# Nanobody edits against the lipoprotein Pal

The target is the bacterial peptidoglycan-associated lipoprotein Pal.

Target sequence: MGTVYFPFNASDLTEEARATLAQNADYLARRPDTKVQIEGHCDNRGSTEYNLALGERRALSVKAYLVKLGVAPDRMEVISYGEERPADPDQSEEAFARNRRAEFKPLSP

Starting nanobody, numbered sequentially along the chain: EVQLVESGGGVVQPGGSLRLSCVASRIIFSETDMAWYRQTPGNQRDWLATIDTDGDTFYADSVKGRFTVSRDNAKNTVYLQMNSLRPEDTALYYCRDQLRGYWGQGTLVTVSS

Modelled complex:
């Protein structure tokens, strides 16, 4: 399942994010017993508390969109890691962009 | 108690049309996305269409261009207009409150010659 990326300080879904989520919805439709965790992540600009909330908003935006595409809400759990689990710990703009993301982790099978 | 009541099912010939209705009670209808699903015996319920609180619509590929979802918030009602019906559209059709996960009882659509 593909990772979804966000602009700085935003939780709105981009066109690219929506295209990725359409593919993820199709994957979940083909595997009806699968449950997933949606992990919200941020770059490290801002307070830890701010980024925990932003990560949650990102994951909720992703969940809400997948529900619109027919994925049952009880198949998806949301968690935020804020800035605490960077995909790339560098302080470049390229690294920040890789960190502003929502990831999918399987919870069952 | 929340209730979703589907109606408008029936028997039609291939190529025909039906309009399904789903009336909701005891929910804040304007604040929930509403969706249509269908189920054939022995299979899971398949998602068909969603209409969100802003009125934007989303469709499964199998029904895109043939089915249209709409809503009337004043009547707490979601509709599914089904055109160009095929025998494979034969199923029990459900509406669903996507915010809280409530289901209706279903209405049967049979497409046969």

Every structure and every change in binding described here is computed, not measured.

## p.Phe58Trp

The starting nanobody has no reliable placement on Pal, so its CDR2 residue Phe58 has no known partners. What does the larger tryptophan do there?

Prediction: The mutant scores below the starting design, which remains the current lead. It cannot be placed reliably either, so the comparison is uncertain and no contact explains it.

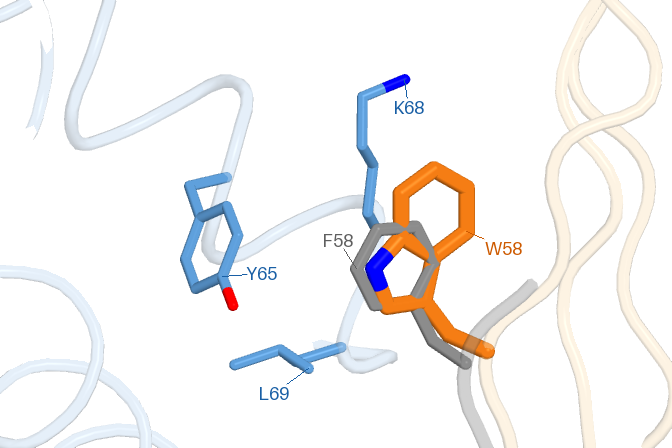
Position 58 in p.Phe58Trp with Pal's Tyr65, Lys68 and Leu69; in the close-ups the old side chain is gray, the new one orange and target residues blue. Only one of the repeated predictions is pictured each time, with dashes for its possible hydrogen bonds; the text goes by what most predictions agree on, which may be fewer bonds.

## p.Ile28Ala + p.Asp33Tyr

Ile28 and Asp33, both in the nanobody's CDR1, likewise have no defined contacts. What follows from shortening the first and making the second aromatic?

Prediction: Predicted binding is far stronger, and this mutant becomes the current lead. It settles on Pal with Tyr33 against the target's Val67 and Lys68, while Ala28 makes no lasting contact. A ring plausibly suits valine and the hydrocarbon stem of lysine, though the paired edits leave the credit uncertain.

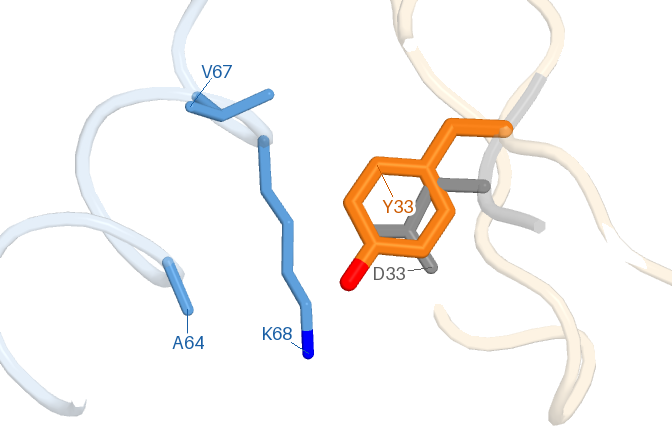
The p.Asp33Tyr edit with Pal's Ala64, Val67 and Lys68.

## p.Asp52Asn + p.Phe58Tyr

In CDR2, Asp52 lies against Pal's Lys68 and forms a salt bridge with it, while Phe58 rests on the target's Tyr65, Lys68 and Leu69. What happens when one loses its charge and the other gains a hydroxyl?

Prediction: Predicted affinity falls sharply, and the binding mode becomes uncertain. Asparagine cannot form the salt bridge, a likely cost, but this mutant cannot separate the two edits.

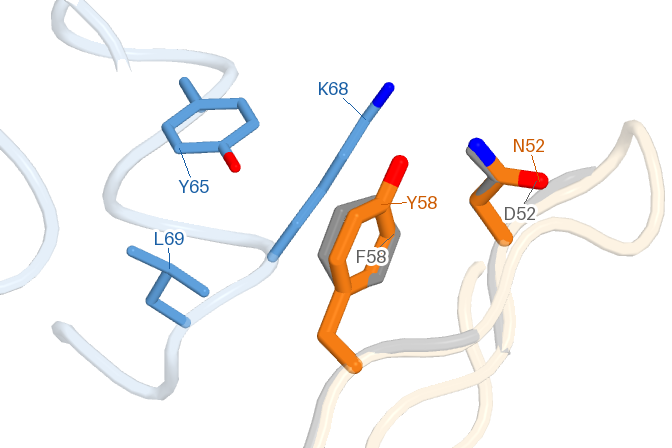
The p.Asp52Asn + p.Phe58Tyr mutant laid onto the lead's pose, with Pal's Tyr65, Lys68 and Leu69.

## p.Phe58Tyr

How does tyrosine alone fare in place of the nanobody's Phe58, which touches Pal's Tyr65, Lys68 and Leu69?

Prediction: Predicted binding is essentially unchanged, and the lead keeps Phe58. Tyr58 stays against the target's Lys68 and Leu69 but loses Tyr65, while the nanobody's Gln98 gains contact with Pal's Val67. Since the hydroxyl is tolerated, Asn52 probably caused the previous drop.

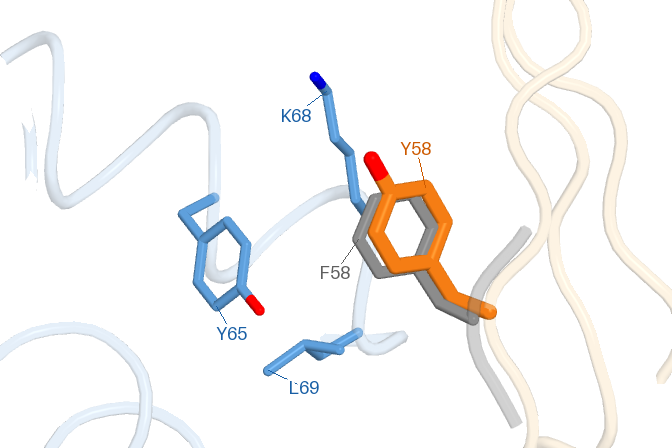
The p.Phe58Tyr edit with Pal's Tyr65, Lys68 and Leu69.

## p.Asp52Tyr + p.Phe58Ile

The nanobody's Asp52 pairs with Pal's Lys68, and its Phe58 covers the target's Tyr65, Lys68 and Leu69. What if 52 carries a ring and 58 a branched aliphatic side chain?

Prediction: The mutant scores far below the lead and has no dependable placement. It gives up both a charge pair and a flat packing surface at 58, and either loss could be responsible.

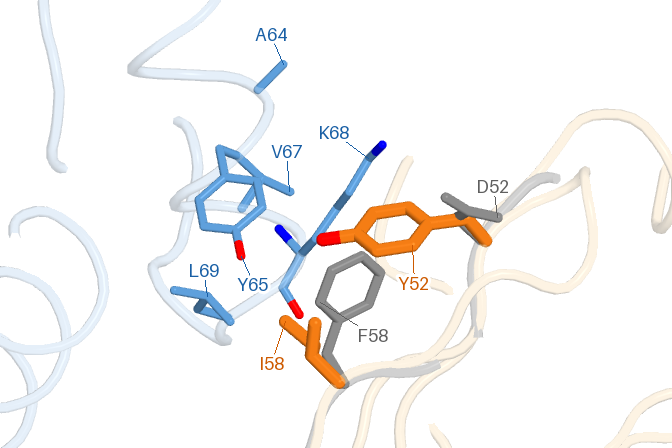
The p.Asp52Tyr + p.Phe58Ile mutant laid onto the lead's pose, with Pal's Ala64, Tyr65, Val67, Lys68 and Leu69.

## p.Leu99Ile

Leu99, in the nanobody's CDR3, only grazes Pal's Val67 and Pro73. What does its isomer isoleucine do?

Prediction: Predicted binding is improved, making this the current lead. Ile99 just brushes the target's Pro73, but the neighboring Gln98 now lies against Pal's Val67. Branching closer to the backbone may favor a loop shape that presents Gln98 better.

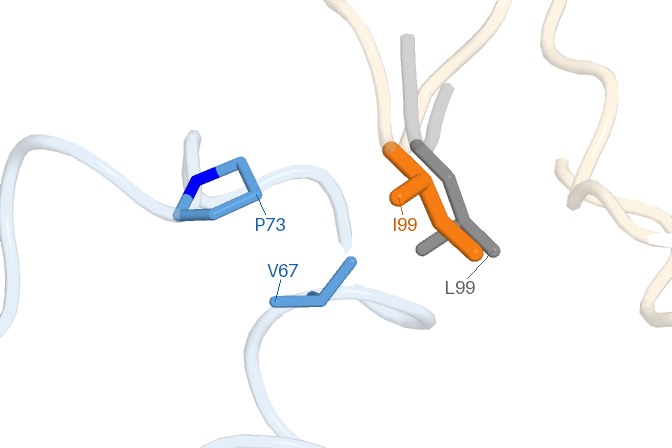
The p.Leu99Ile edit with Pal's Val67 and Pro73.

## p.Tyr33Phe + p.Phe58Gln

The nanobody's Tyr33 contacts Pal's Val67 and Lys68, and its Phe58 contacts Pal's Tyr65, Lys68 and Leu69. What comes of removing the hydroxyl at 33 and putting an amide at 58?

Prediction: Predicted binding is much weaker, and the complex is no longer well defined. Trading a ring for polar glutamine beside Pal's Leu69 is the more drastic change and the likelier cause, though it is not isolated.

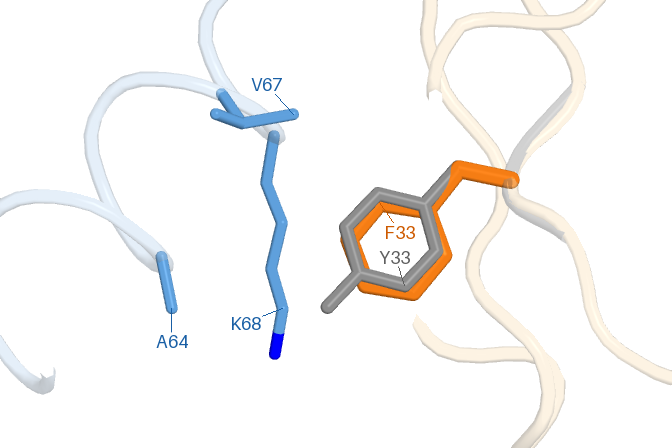
The p.Tyr33Phe edit, with the mutant laid onto the lead's pose, beside Pal's Ala64, Val67 and Lys68.

## p.Tyr33Ser + p.Phe58Tyr

What if the nanobody's Tyr33, which covers Pal's Val67 and Lys68, becomes serine, while Phe58, against Pal's Tyr65, Lys68 and Leu69, becomes tyrosine?

Prediction: Predicted affinity falls steeply, with no trustworthy docking. Tyr58 alone was neutral in an earlier lead, so suspicion falls on Ser33, which is probably too small to replace the ring's packing.

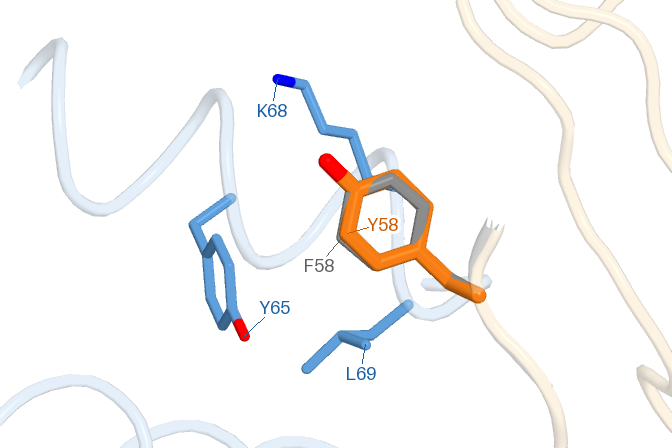
The p.Phe58Tyr edit, with the mutant laid onto the lead's pose, beside Pal's Tyr65, Lys68 and Leu69.

## p.Tyr33Phe + p.Arg96Lys

Tyr33 of the nanobody sits against Pal's Val67 and Lys68, and Arg96 in CDR3 lightly touches Pal's Ala72. How do two conservative replacements fare together?

Prediction: The mutant scores above the lead and replaces it. Phe33 and Lys96 keep their predecessors' partners, so the contacts do not explain the gain, and neither edit can claim it alone. The hydroxyl at 33 appears dispensable, which points further to Gln58 as the earlier liability.

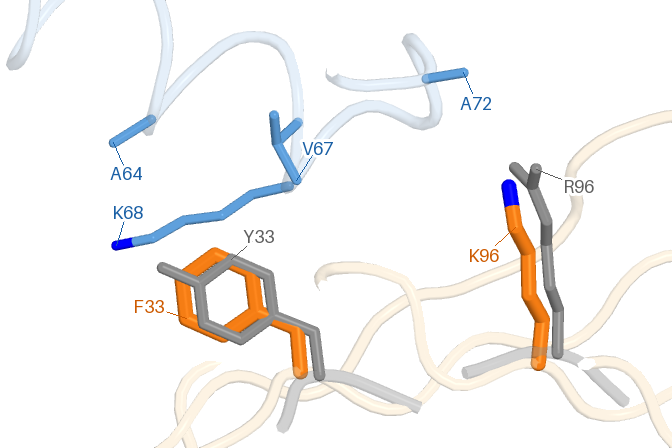
The p.Tyr33Phe + p.Arg96Lys edits with Pal's Ala64, Val67, Lys68 and Ala72.

## p.Thr50Tyr

Thr50 in CDR2 nestles against Pal's Lys68 and hydrogen-bonds to its backbone. What happens with the hydroxyl on a large ring instead?

Prediction: Predicted binding is greatly reduced, and the nanobody's placement becomes unreliable. Tyrosine holds its hydroxyl much farther out, probably missing the backbone partner and crowding a close fit.

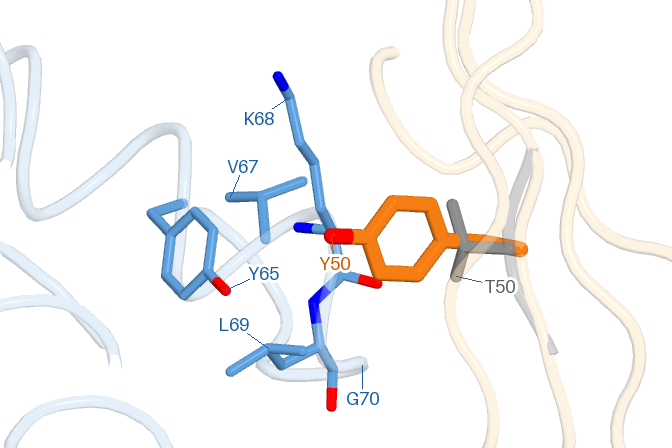
The p.Thr50Tyr mutant laid onto the lead's pose, with Pal's Tyr65, Val67, Lys68, Leu69 and Gly70.

## p.Phe33Tyr + p.Lys96Val

The nanobody's Phe33 meets Pal's Val67 and Lys68, and its Lys96 skims Pal's Ala72. What follows from restoring tyrosine at 33 and placing valine at 96?

Prediction: The mutant scores far below the lead, without a settled binding mode. Tyr33 served in earlier leads, making Val96 the likelier cause. Position 96 makes so little contact that a long, positive side chain may matter indirectly, perhaps by supporting CDR3.

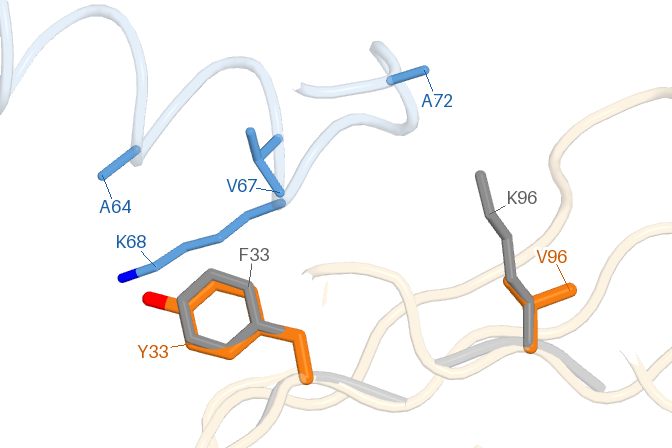
The p.Phe33Tyr + p.Lys96Val mutant laid onto the lead's pose, with Pal's Ala64, Val67, Lys68 and Ala72.

## p.Phe33Asp + p.Ile99Met

Phe33 of the nanobody lies on Pal's Val67 and Lys68, while Ile99 brushes Pal's Pro73. What do an acid at 33 and a flexible methionine at 99 bring?

Prediction: Predicted affinity falls a long way. Asp33 forms a salt bridge with Pal's Lys68 but no longer covers Val67, and Met99 finds no consistent partner. The nanobody's framework Tyr37 also loses its hydrogen bond to the backbone of Pal's Gly70. The new charge pair apparently cannot offset these losses.

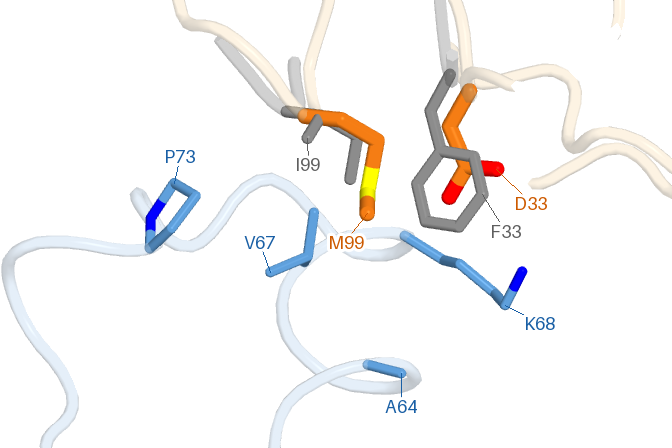
The p.Phe33Asp + p.Ile99Met edits with Pal's Ala64, Val67, Lys68 and Pro73.

## p.Asp52His + p.Ile99Ser

The nanobody's Asp52 is salt-bridged to Pal's Lys68, and its Ile99 sits at the edge of Pal's Pro73. How do histidine and serine compare?

Prediction: Predicted binding is far weaker, and no clear complex emerges. Histidine offers lysine no negative charge, and serine might alter the shape of CDR3, but their shares cannot be separated.

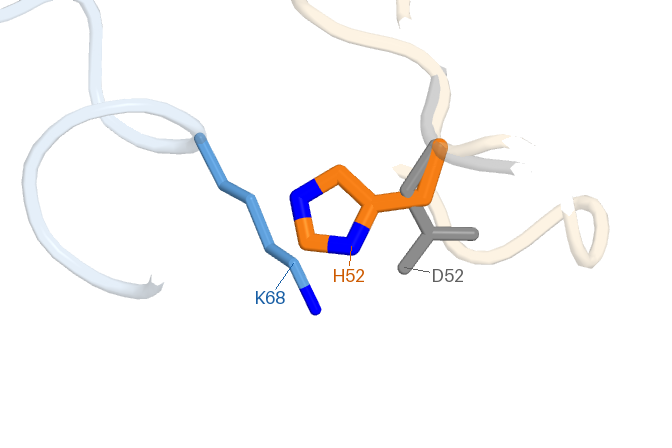
The p.Asp52His edit, with the mutant laid onto the lead's pose, beside Pal's Lys68.

## p.Phe33Glu

What does glutamate, the longer acid, do in place of the nanobody's Phe33, which contacts Pal's Val67 and Lys68?

Prediction: Predicted binding is reduced. Glu33 makes a salt bridge with Pal's Lys68, but the contact with Val67 goes, and the nanobody's Asp52 no longer lies snugly against that lysine. The two acids may compete for one partner while nonpolar packing is lost.

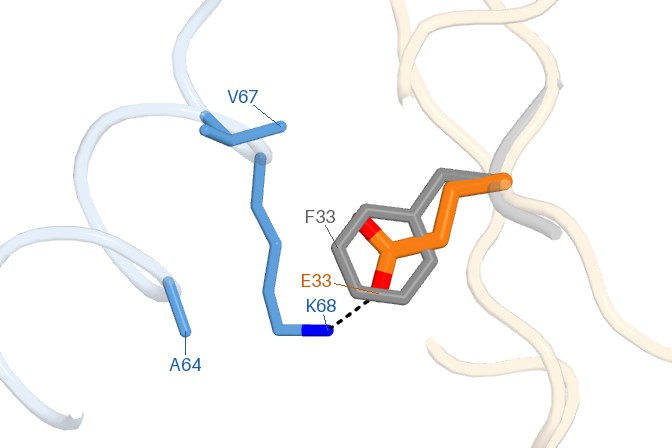
The p.Phe33Glu edit with Pal's Ala64, Val67 and Lys68.

## p.Lys96Phe

The nanobody's Lys96 makes only glancing contact with Pal's Ala72. What if it becomes a hydrophobic ring?

Prediction: The mutant scores far below the lead and cannot be placed with confidence. So faint a contact does not explain this, but together with the Val96 mutant it suggests that 96 needs a flexible, positively charged residue.

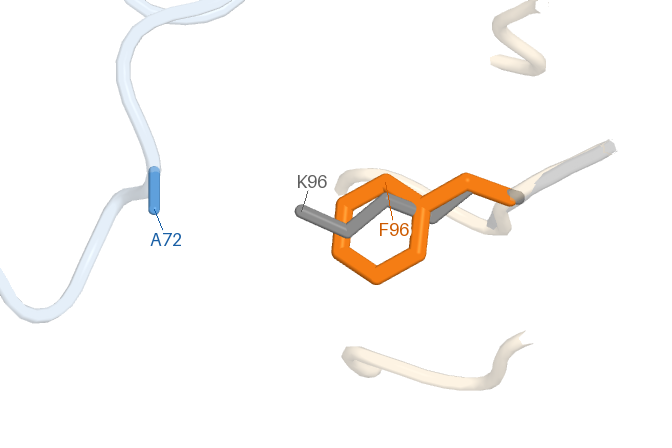
The p.Lys96Phe mutant laid onto the lead's pose, with Pal's Ala72.

## p.Asp52Ser

The nanobody's Asp52 both touches Pal's Lys68 and pairs with its charge. How does a small, neutral serine do?

Prediction: Predicted affinity falls heavily, leaving the binding mode in doubt. This edit stands alone, so it is the clearest sign that the salt bridge matters, and it agrees with the mutants carrying asparagine, tyrosine or histidine here.

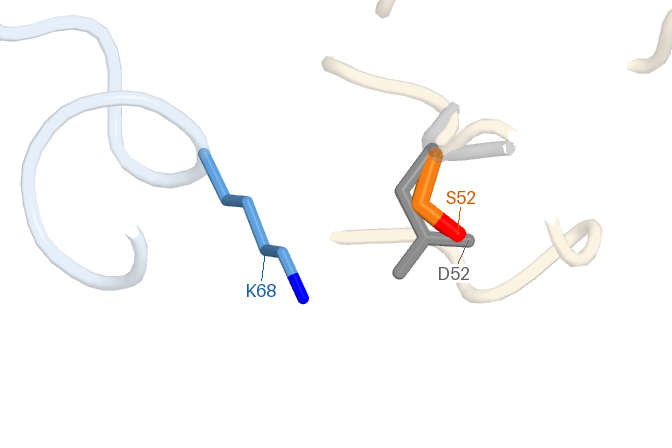
The p.Asp52Ser mutant laid onto the lead's pose, with Pal's Lys68.

## p.Thr50Asn

The nanobody's Thr50 fits against Pal's Lys68 and hydrogen-bonds to its backbone. What does asparagine, another modestly sized hydrogen-bond donor, do here?

Prediction: Predicted binding is much weaker, with no reliable arrangement on Pal. As with tyrosine, the ability to donate a hydrogen bond is not enough. The site probably depends on threonine's short reach and compact shape.

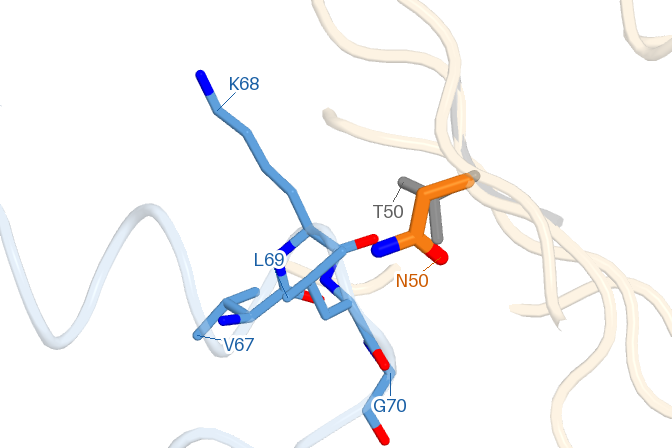
The p.Thr50Asn mutant laid onto the lead's pose, with Pal's Val67, Lys68, Leu69 and Gly70.

## p.Phe33His

The nanobody's Phe33 presses against Pal's Val67 and Lys68. What happens with a smaller, more polar ring?

Prediction: Predicted binding is sharply reduced. The nanobody shifts on the target, His33 has no stable contact, and Phe58 loses touch with Pal's Tyr65. Aromaticity alone seems insufficient without a broad nonpolar face.

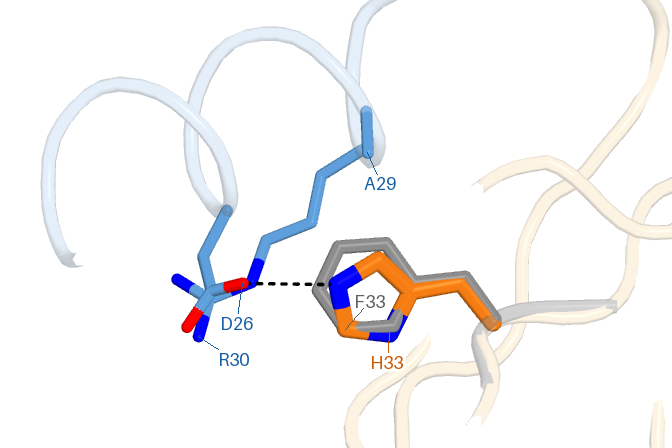
The p.Phe33His edit, with the lead laid onto the mutant's pose, beside Pal's Asp26, Ala29 and Arg30.

## p.Phe33Asp

What does aspartate on its own do in place of the nanobody's Phe33, the partner of Pal's Val67 and Lys68?

Prediction: The mutant scores far below the lead. Asp33 only grazes Pal's Lys68, without the salt bridge seen alongside Met99. With or without that bridge, an acid here leaves Pal's Val67 without the ring's cover, a likely reason for the drop.

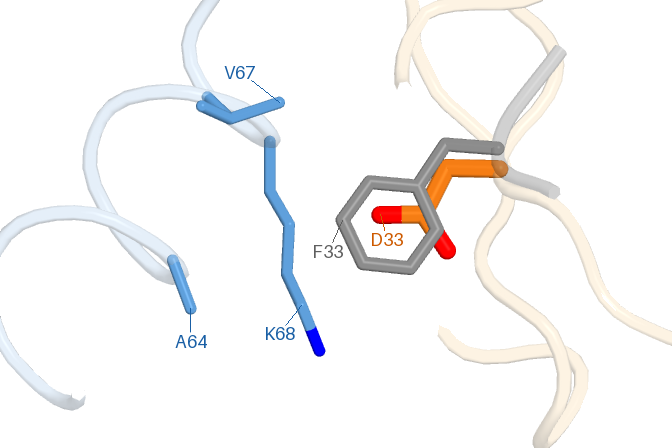
The p.Phe33Asp edit with Pal's Ala64, Val67 and Lys68.

## The final design and what Pal asks of a binder

The best design carries p.Ile28Ala + p.Asp33Phe + p.Arg96Lys + p.Leu99Ile. Its predicted binding is far stronger than the starting nanobody's, and its interface is modelled with confidence.

Final sequence: EVQLVESGGGVVQPGGSLRLSCVASRIAFSETFMAWYRQTPGNQRDWLATIDTDGDTFYADSVKGRFTVSRDNAKNTVYLQMNSLRPEDTALYYCKDQIRGYWGQGTLVTVSS

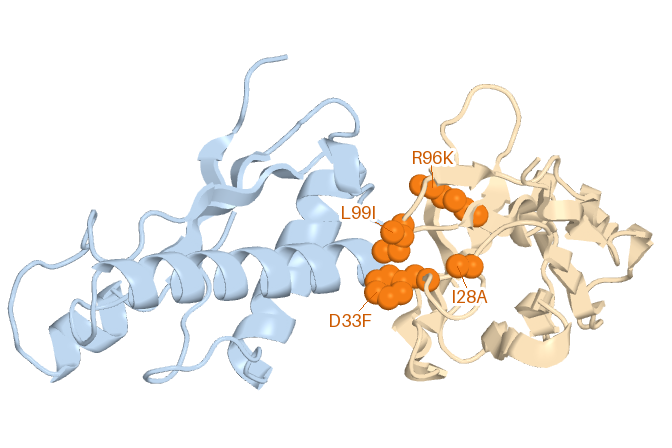
The whole final complex, with Pal pale blue, the nanobody pale orange and side chains that differ from the start as orange spheres.

The predictions favor a binder built around Pal's helical Lys68, engaging its charge, stem and backbone together. On the nanobody, that means aspartate at 52 for the salt bridge, threonine at 50 for the backbone hydrogen bond, and phenylalanine or tyrosine at both 33 and 58. The ring at 33 also covers Pal's Val67, and the ring at 58 its Leu69.

Several residues that are never edited complete the modelled interface. The nanobody's Gln98 hydrogen-bonds to the backbone of Pal's Val67 and lies against Val67 and Gly70. In the framework, Tyr37 hydrogen-bonds to the backbone of Pal's Gly70, Trp47 rests on Pal's Leu69 and Gly70, and Gln44 hydrogen-bonds to the backbone of Pal's Ala29 while touching its Pro32.

At the nanobody's periphery, the predictions favor lysine or arginine at 96 and isoleucine at 99, although both positions make little contact. They disfavor neutralizing 52, enlarging 50, and putting small, acidic or histidine side chains at 33 or hydrophobic ones at 96. Removing the ring at 58 also looks costly, though that evidence comes only from paired edits.